The starting design is a 119-residue nanobody with no reliably predicted position on its target, a DUF3805 domain-containing protein from Haliea. All structures and binding effects here are a prediction model's presumably reasonable guesses, not measurements.

Target: MNIVETEWWSMALAPEWWADVEEDGTVLVADEDDVGCLEMTTLHKTDGDLGQAELRQIAAAESPAASGWQAVTCGDFAGWSTRFIEEDAAVREWYLAAQGLLLFVSYSCDSDNRGMDDAAVDALLDTLALSEAAPG

Starting nanobody: QVQLVESGGGLVQAGGSLRLSCAASGSISDNNNMGWYRQAPGKQRELVAAISSGRRKGYADSVKGRFTISRDNAKNTVYLQMNSLKPGDTAVYYCNLFQKEWNGFDLYWGQGTQVTVSS

Numbering is sequential along each chain, with no antibody scheme. Substitutions are always in the binder.

The first design has valine in place of Ser29, aspartate in place of Gly58 and tyrosine in place of Gly104, none with established contacts. With these, the binder is predicted to bind more tightly, and this becomes the parent sequence. Tyr104 rests against target His44 and Thr46, Asp58 grazes target Ala60, and Val29 has no steady partner. The added aromatic surface may help, though the three are untested separately.

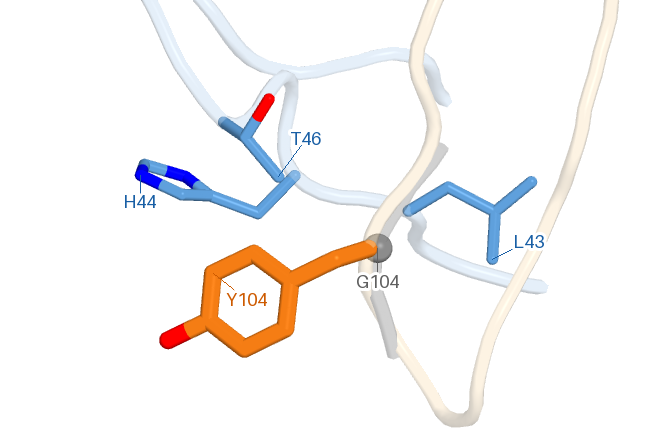
Tyrosine in place of Gly104 near target Leu43, His44 and Thr46, with the old residue gray, the new orange and the target blue. These views use one predicted model apiece and draw its polar contacts as dashes; the text goes by what most predictions agree on, which may be fewer bonds.

Next come isoleucine in place of Asn33, glycine in place of Arg55, serine in place of Arg56 and glutamate in place of Tyr104. Asn33 hydrogen-bonds to target Glu62, Arg56 brushes Ala61 and Glu62, Arg55 is free, and Tyr104 touches His44 and Thr46. Predicted binding is about the same, so the parent stays. Ile33 meets target Gln57, Ala61 and Glu62, Ser56 meets Pro64, and Glu104 keeps only Thr46. New packing may offset what is lost.

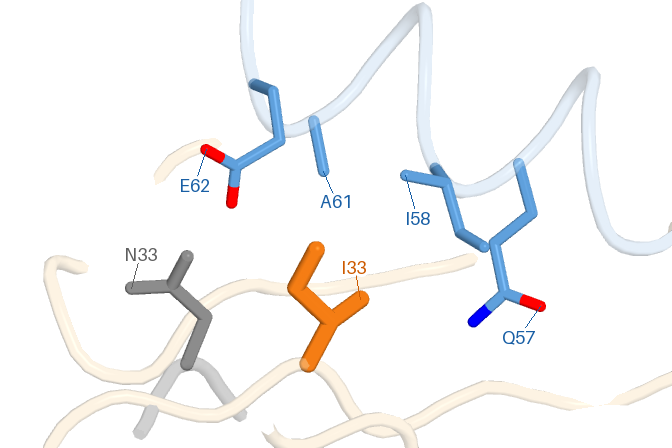
Isoleucine in place of Asn33 near target Gln57, Ala61 and Glu62.

Take alanine in place of Arg56, phenylalanine in place of Lys100, glycine in place of Trp102 and tyrosine in place of Asn103. Lys100 forms a salt bridge with target Glu62, Asn103 pairs backbones with His44, Trp102 grazes Leu43, and Arg56 skims Ala61 and Glu62. Carrying these, the modelled complex appears far more stable, and all four enter the parent sequence. Phe100 covers target Leu43, Ile58 and Glu62, while Ala56 touches Pro64. Tyr103 keeps the backbone pairing, hydrogen-bonds to target Asp24 and lies against Thr41 and Leu43. Burying hydrophobic surface plausibly outweighs the lost salt bridge.

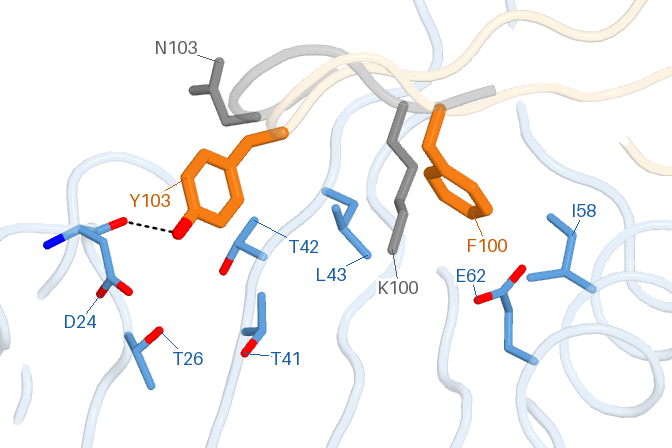
Tyrosine in place of Asn103 and phenylalanine in place of Lys100, with target Asp24, Thr41, Leu43, Ile58 and Glu62.

Another design has leucine in place of Gly35, methionine in place of Ser52 and aspartate in place of Tyr104. Gly35 and Ser52 just reach target Gln57 and Ala61, respectively, while Tyr104 lies on His44 and Thr46. When these are introduced, predicted binding is greatly weakened, and the parent stays. No dependable pose remains. Larger side chains at 35 and 52 may crowd the target's helix.

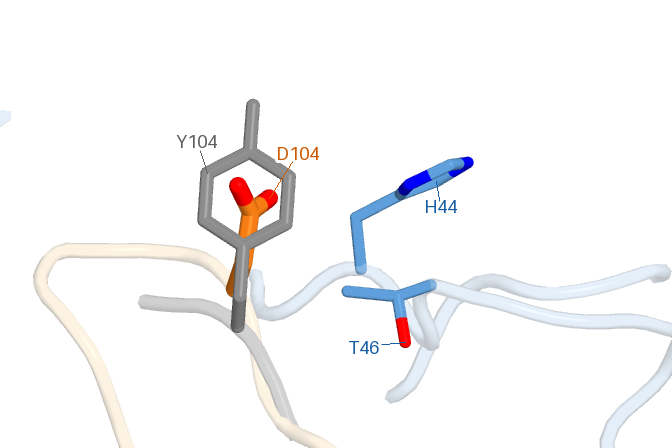
Aspartate in place of Tyr104, with target His44 and Thr46.

Consider leucine in place of Asn33, glutamine in place of Asn96, histidine in place of Phe105 and phenylalanine in place of Asp106. Asn33 touches target Ala61, while Asn96 and Asp106 hydrogen-bond to Gln57 and Thr46, respectively. Phe105 nestles among target Leu43, Leu50, Ile58 and Leu102, pairing backbones with His44 and Thr46. The binder is expected to bind far less tightly, and the set is dropped. The model cannot place it, possibly because polar histidine suits that greasy pocket poorly.

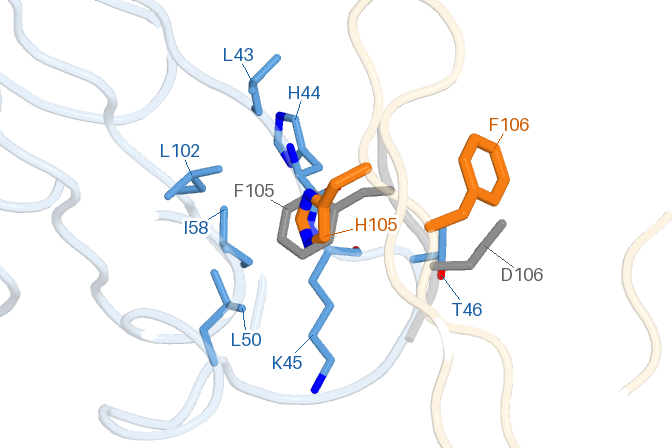
Histidine in place of Phe105 and phenylalanine in place of Asp106, with target Thr46, Leu50, Ile58 and Leu102.

Now take aspartate in place of Asn33, glutamine in place of Ala56, phenylalanine in place of Asn96 and glycine in place of Tyr103. The old residues contact target Ala61, Pro64, Gln57 and the Asp24 region, respectively. Predicted binding suffers, so the parent stays. The pose shifts, Asp33 approaches the like-charged target Glu62, and Gly103 retains only backbone pairing. Phe96 touches target Ala61 but gives up the Gln57 hydrogen bond. Repulsion and lost bonds could both contribute.

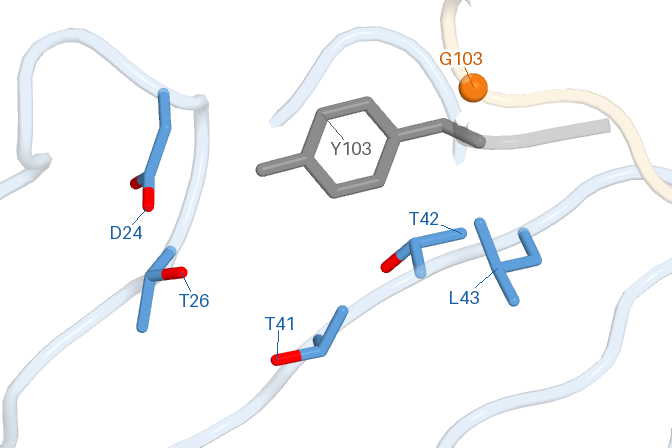
Glycine in place of Tyr103 near target Asp24, Thr41 and Leu43.

In CDR1, valine in place of Ile28 and serine in place of Asn32 replace residues without steady target contacts. The modelled complex appears more stable, and both join the parent sequence. Neither new residue engages the target, so contacts do not explain the gain.

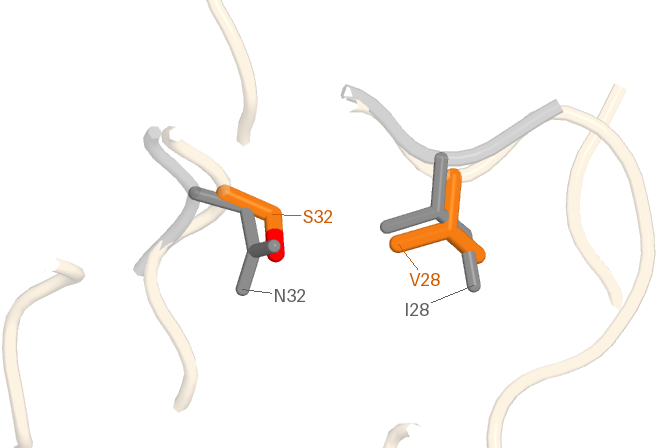
Valine in place of Ile28 and serine in place of Asn32, with no target residue close enough to draw.

The next design has asparagine in place of Ser52, phenylalanine in place of Tyr104, tyrosine in place of Phe105 and tyrosine in place of Leu107. The originals sit on target Ala61, His44 and Thr46, the hydrophobic pocket, and Glu54, respectively. Predicted binding is sharply weakened, and the parent stays. Tyr107 gains a hydrogen bond to target Gln57, but Tyr105 loses Leu50 and Ile58, Phe104 loses Thr46, and Asn52 loses Ala61. The pocket may accommodate a hydroxyl poorly.

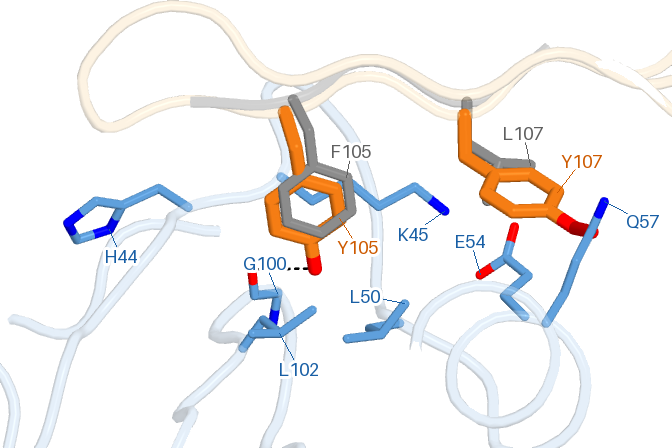
Tyrosine in place of both Phe105 and Leu107, with target Leu50, Glu54, Gln57 and Leu102.

Leucine in place of Phe98, arginine in place of Phe105 and isoleucine in place of Leu107 come together. Phe98 covers target Gln57, Ile58 and Ala61, Phe105 fills the pocket, and Leu107 touches Glu54. The binder is predicted to bind much less tightly, and these are discarded. No trustworthy pose emerges. Burying a charge at 105 is a likely cost.

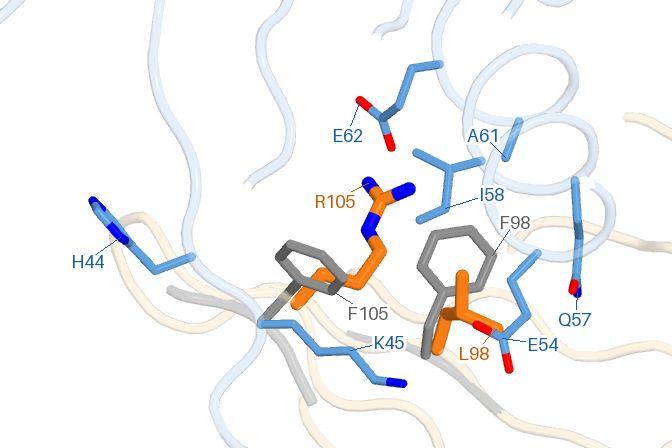
Arginine in place of Phe105 and leucine in place of Phe98, laid onto the earlier pose beside target His44, Gln57, Ile58 and Ala61.

Another combines serine in place of Gly35, arginine in place of Ser52, phenylalanine in place of Tyr103 and asparagine in place of Asp106. Gly35 and Ser52 face target Gln57 and Ala61, while Tyr103 and Asp106 hydrogen-bond to Asp24 and Thr46. Predicted binding suffers badly, so the parent stays. The binder has no settled position. Crowding at 35 and 52 is again plausible, as is the missing hydroxyl at 103.

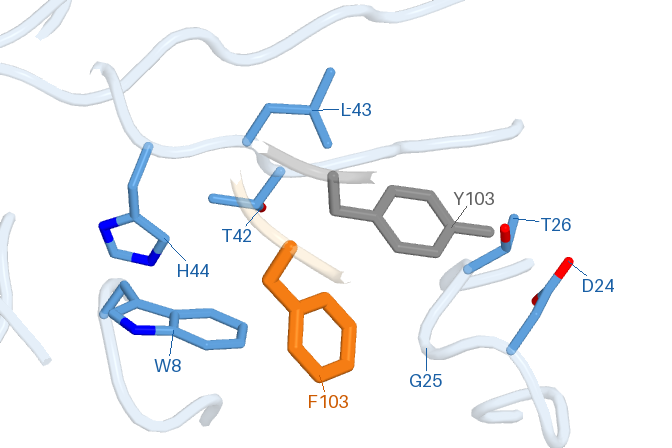
Phenylalanine in place of Tyr103 near target Asp24, Leu43 and His44.

Take threonine in place of Tyr103 and aspartate in place of Tyr104, replacing rings that touch target Asp24, Thr41 and Leu43, and His44 and Thr46, respectively. The modelled complex appears about as stable, and the parent stays. Thr103 keeps the backbone pairing with target His44, and Asp104 touches Thr46. Neither ring seems essential here, which points toward positions 35 and 52 in the earlier design containing Asp104.

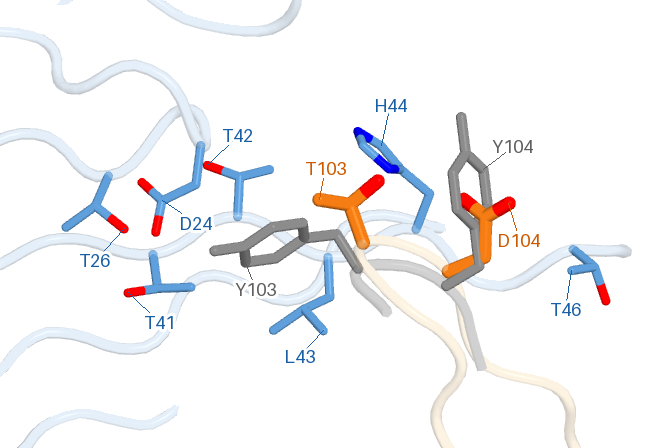
Threonine in place of Tyr103 and aspartate in place of Tyr104, with target Asp24, Leu43, His44 and Thr46.

Next are methionine in place of Phe100, glutamine in place of Tyr103 and methionine in place of Phe105. These positions contact target Leu43 and Glu62, the Asp24 region, and the pocket, respectively. Predicted binding is essentially unchanged, and the parent stays. Met100 keeps both partners and adds the target's Phe104, Gln103 bonds to the Asp24 backbone, and Met105 still reaches Leu50 and Leu102. Long, flexible, nonpolar methionine can apparently stand in for either phenylalanine.

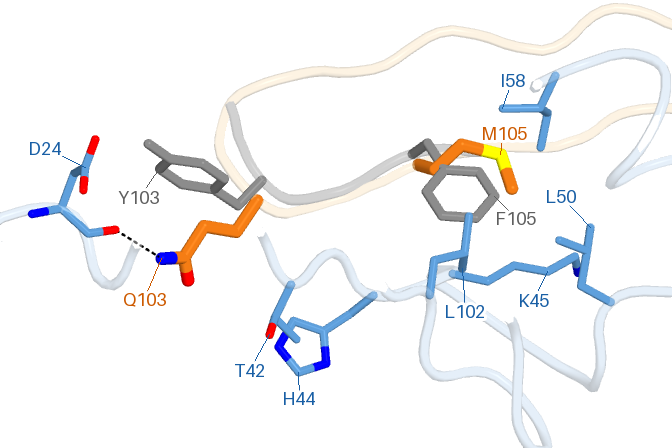
Methionine in place of Phe105 and glutamine in place of Tyr103, with target Asp24, His44, Leu50 and Leu102.

Consider valine in place of Phe100, which spans target Leu43 and Glu62, and arginine in place of Tyr103, which bonds to Asp24. The binder is expected to bind far less tightly, so neither is kept. Arg103 forms a salt bridge with target Glu7, Val100 touches only Leu43, and the pose shifts, costing framework Tyr37 its hydrogen bond to target Ala53. Valine may be too short, or arginine may pull the loop aside.

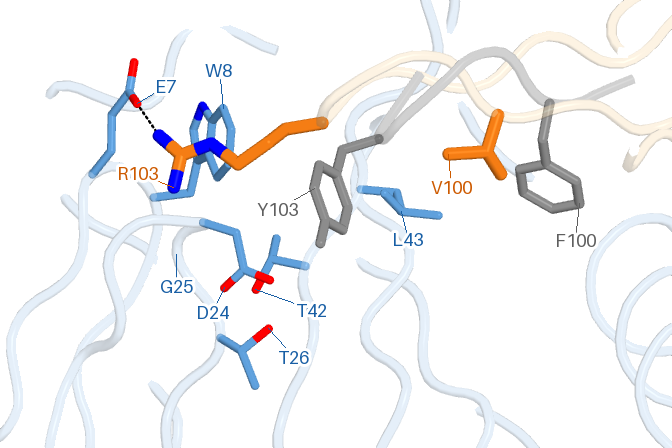
Arginine in place of Tyr103 and valine in place of Phe100, with target Glu7, Asp24 and Leu43.

Then come leucine in place of Ser52, leucine in place of Phe100 and arginine in place of Tyr104. The originals touch target Ala61, Leu43 and Glu62, and His44 and Thr46, respectively. Predicted binding suffers heavily, and the parent stays. Leu100 misses target Glu62 and Arg104 makes only glancing contacts. Leu52 still meets target Ala61, but Phe98 loses Gln57 and Ala61, suggesting that extra bulk props the surfaces apart.

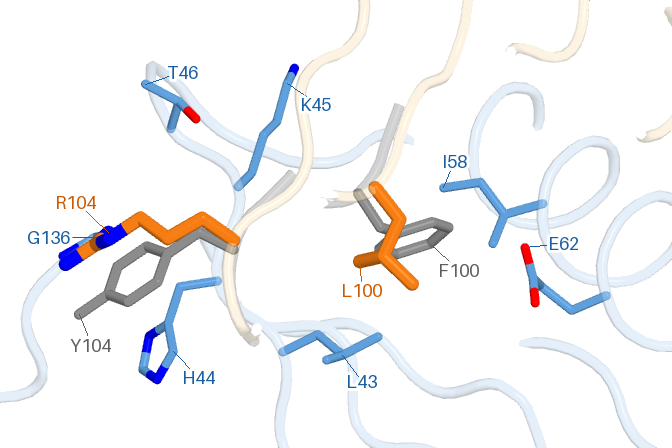
Leucine in place of Phe100 and arginine in place of Tyr104, with target Leu43, His44, Thr46 and Glu62.

Another design has isoleucine in place of Ser52, arginine in place of Tyr104 and alanine in place of Phe105. Ser52 touches target Ala61, Tyr104 lies on His44 and Thr46, and Phe105 occupies the pocket. The modelled complex appears far less stable, and the parent stays. No reliable pose is found. Alanine would leave the pocket mostly empty, though the other substitutions may contribute.

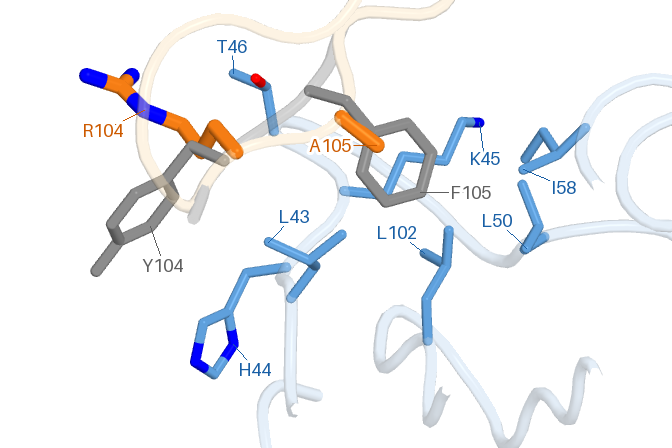
Alanine in place of Phe105 and arginine in place of Tyr104, with target His44, Thr46, Leu50, Ile58 and Leu102.

The best design overall carries Val28, Val29, Ser32, Ala56, Asp58, Phe100, Gly102, Tyr103 and Tyr104. It is predicted to bind far better than the start, with a confidently modelled interface.

Final nanobody: QVQLVESGGGLVQAGGSLRLSCAASGSVVDNSNMGWYRQAPGKQRELVAAISSGRAKDYADSVKGRFTISRDNAKNTVYLQMNSLKPGDTAVYYCNLFQFEGYYFDLYWGQGTQVTVSS

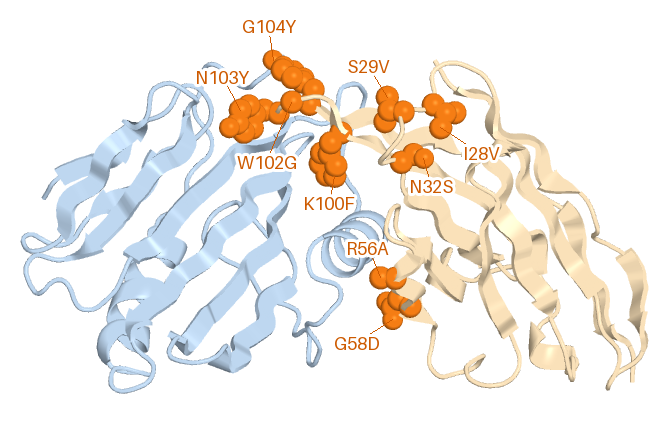
The final complex, target pale blue and binder pale orange, with side chains that differ from the start as orange spheres.

Since substitutions come in groups, individual preferences remain inferences. The predictions favor a CDR3 whose residues 103 and 105 pair backbones with target His44 and Thr46. They favor phenylalanine or methionine at binder position 105, in the pocket around target Leu50 and Leu102, and at 100, reaching across target Leu43 and Glu62. Binder position 103 accepts tyrosine, threonine or glutamine, and 104 accepts tyrosine or an acidic residue.

Along the target's helix, the favored design keeps Phe98 against Gln57, Ile58 and Ala61, with hydrogen bonds from Tyr37 and Asn96 to Gln57 and from Trp109 to Glu54. Binder positions 35 and 52 appear best left as glycine and serine. The predictions argue against bulk there, against polar, charged or tiny side chains at 105, against shorter branched ones at 100, and against arginine at 103 or 104.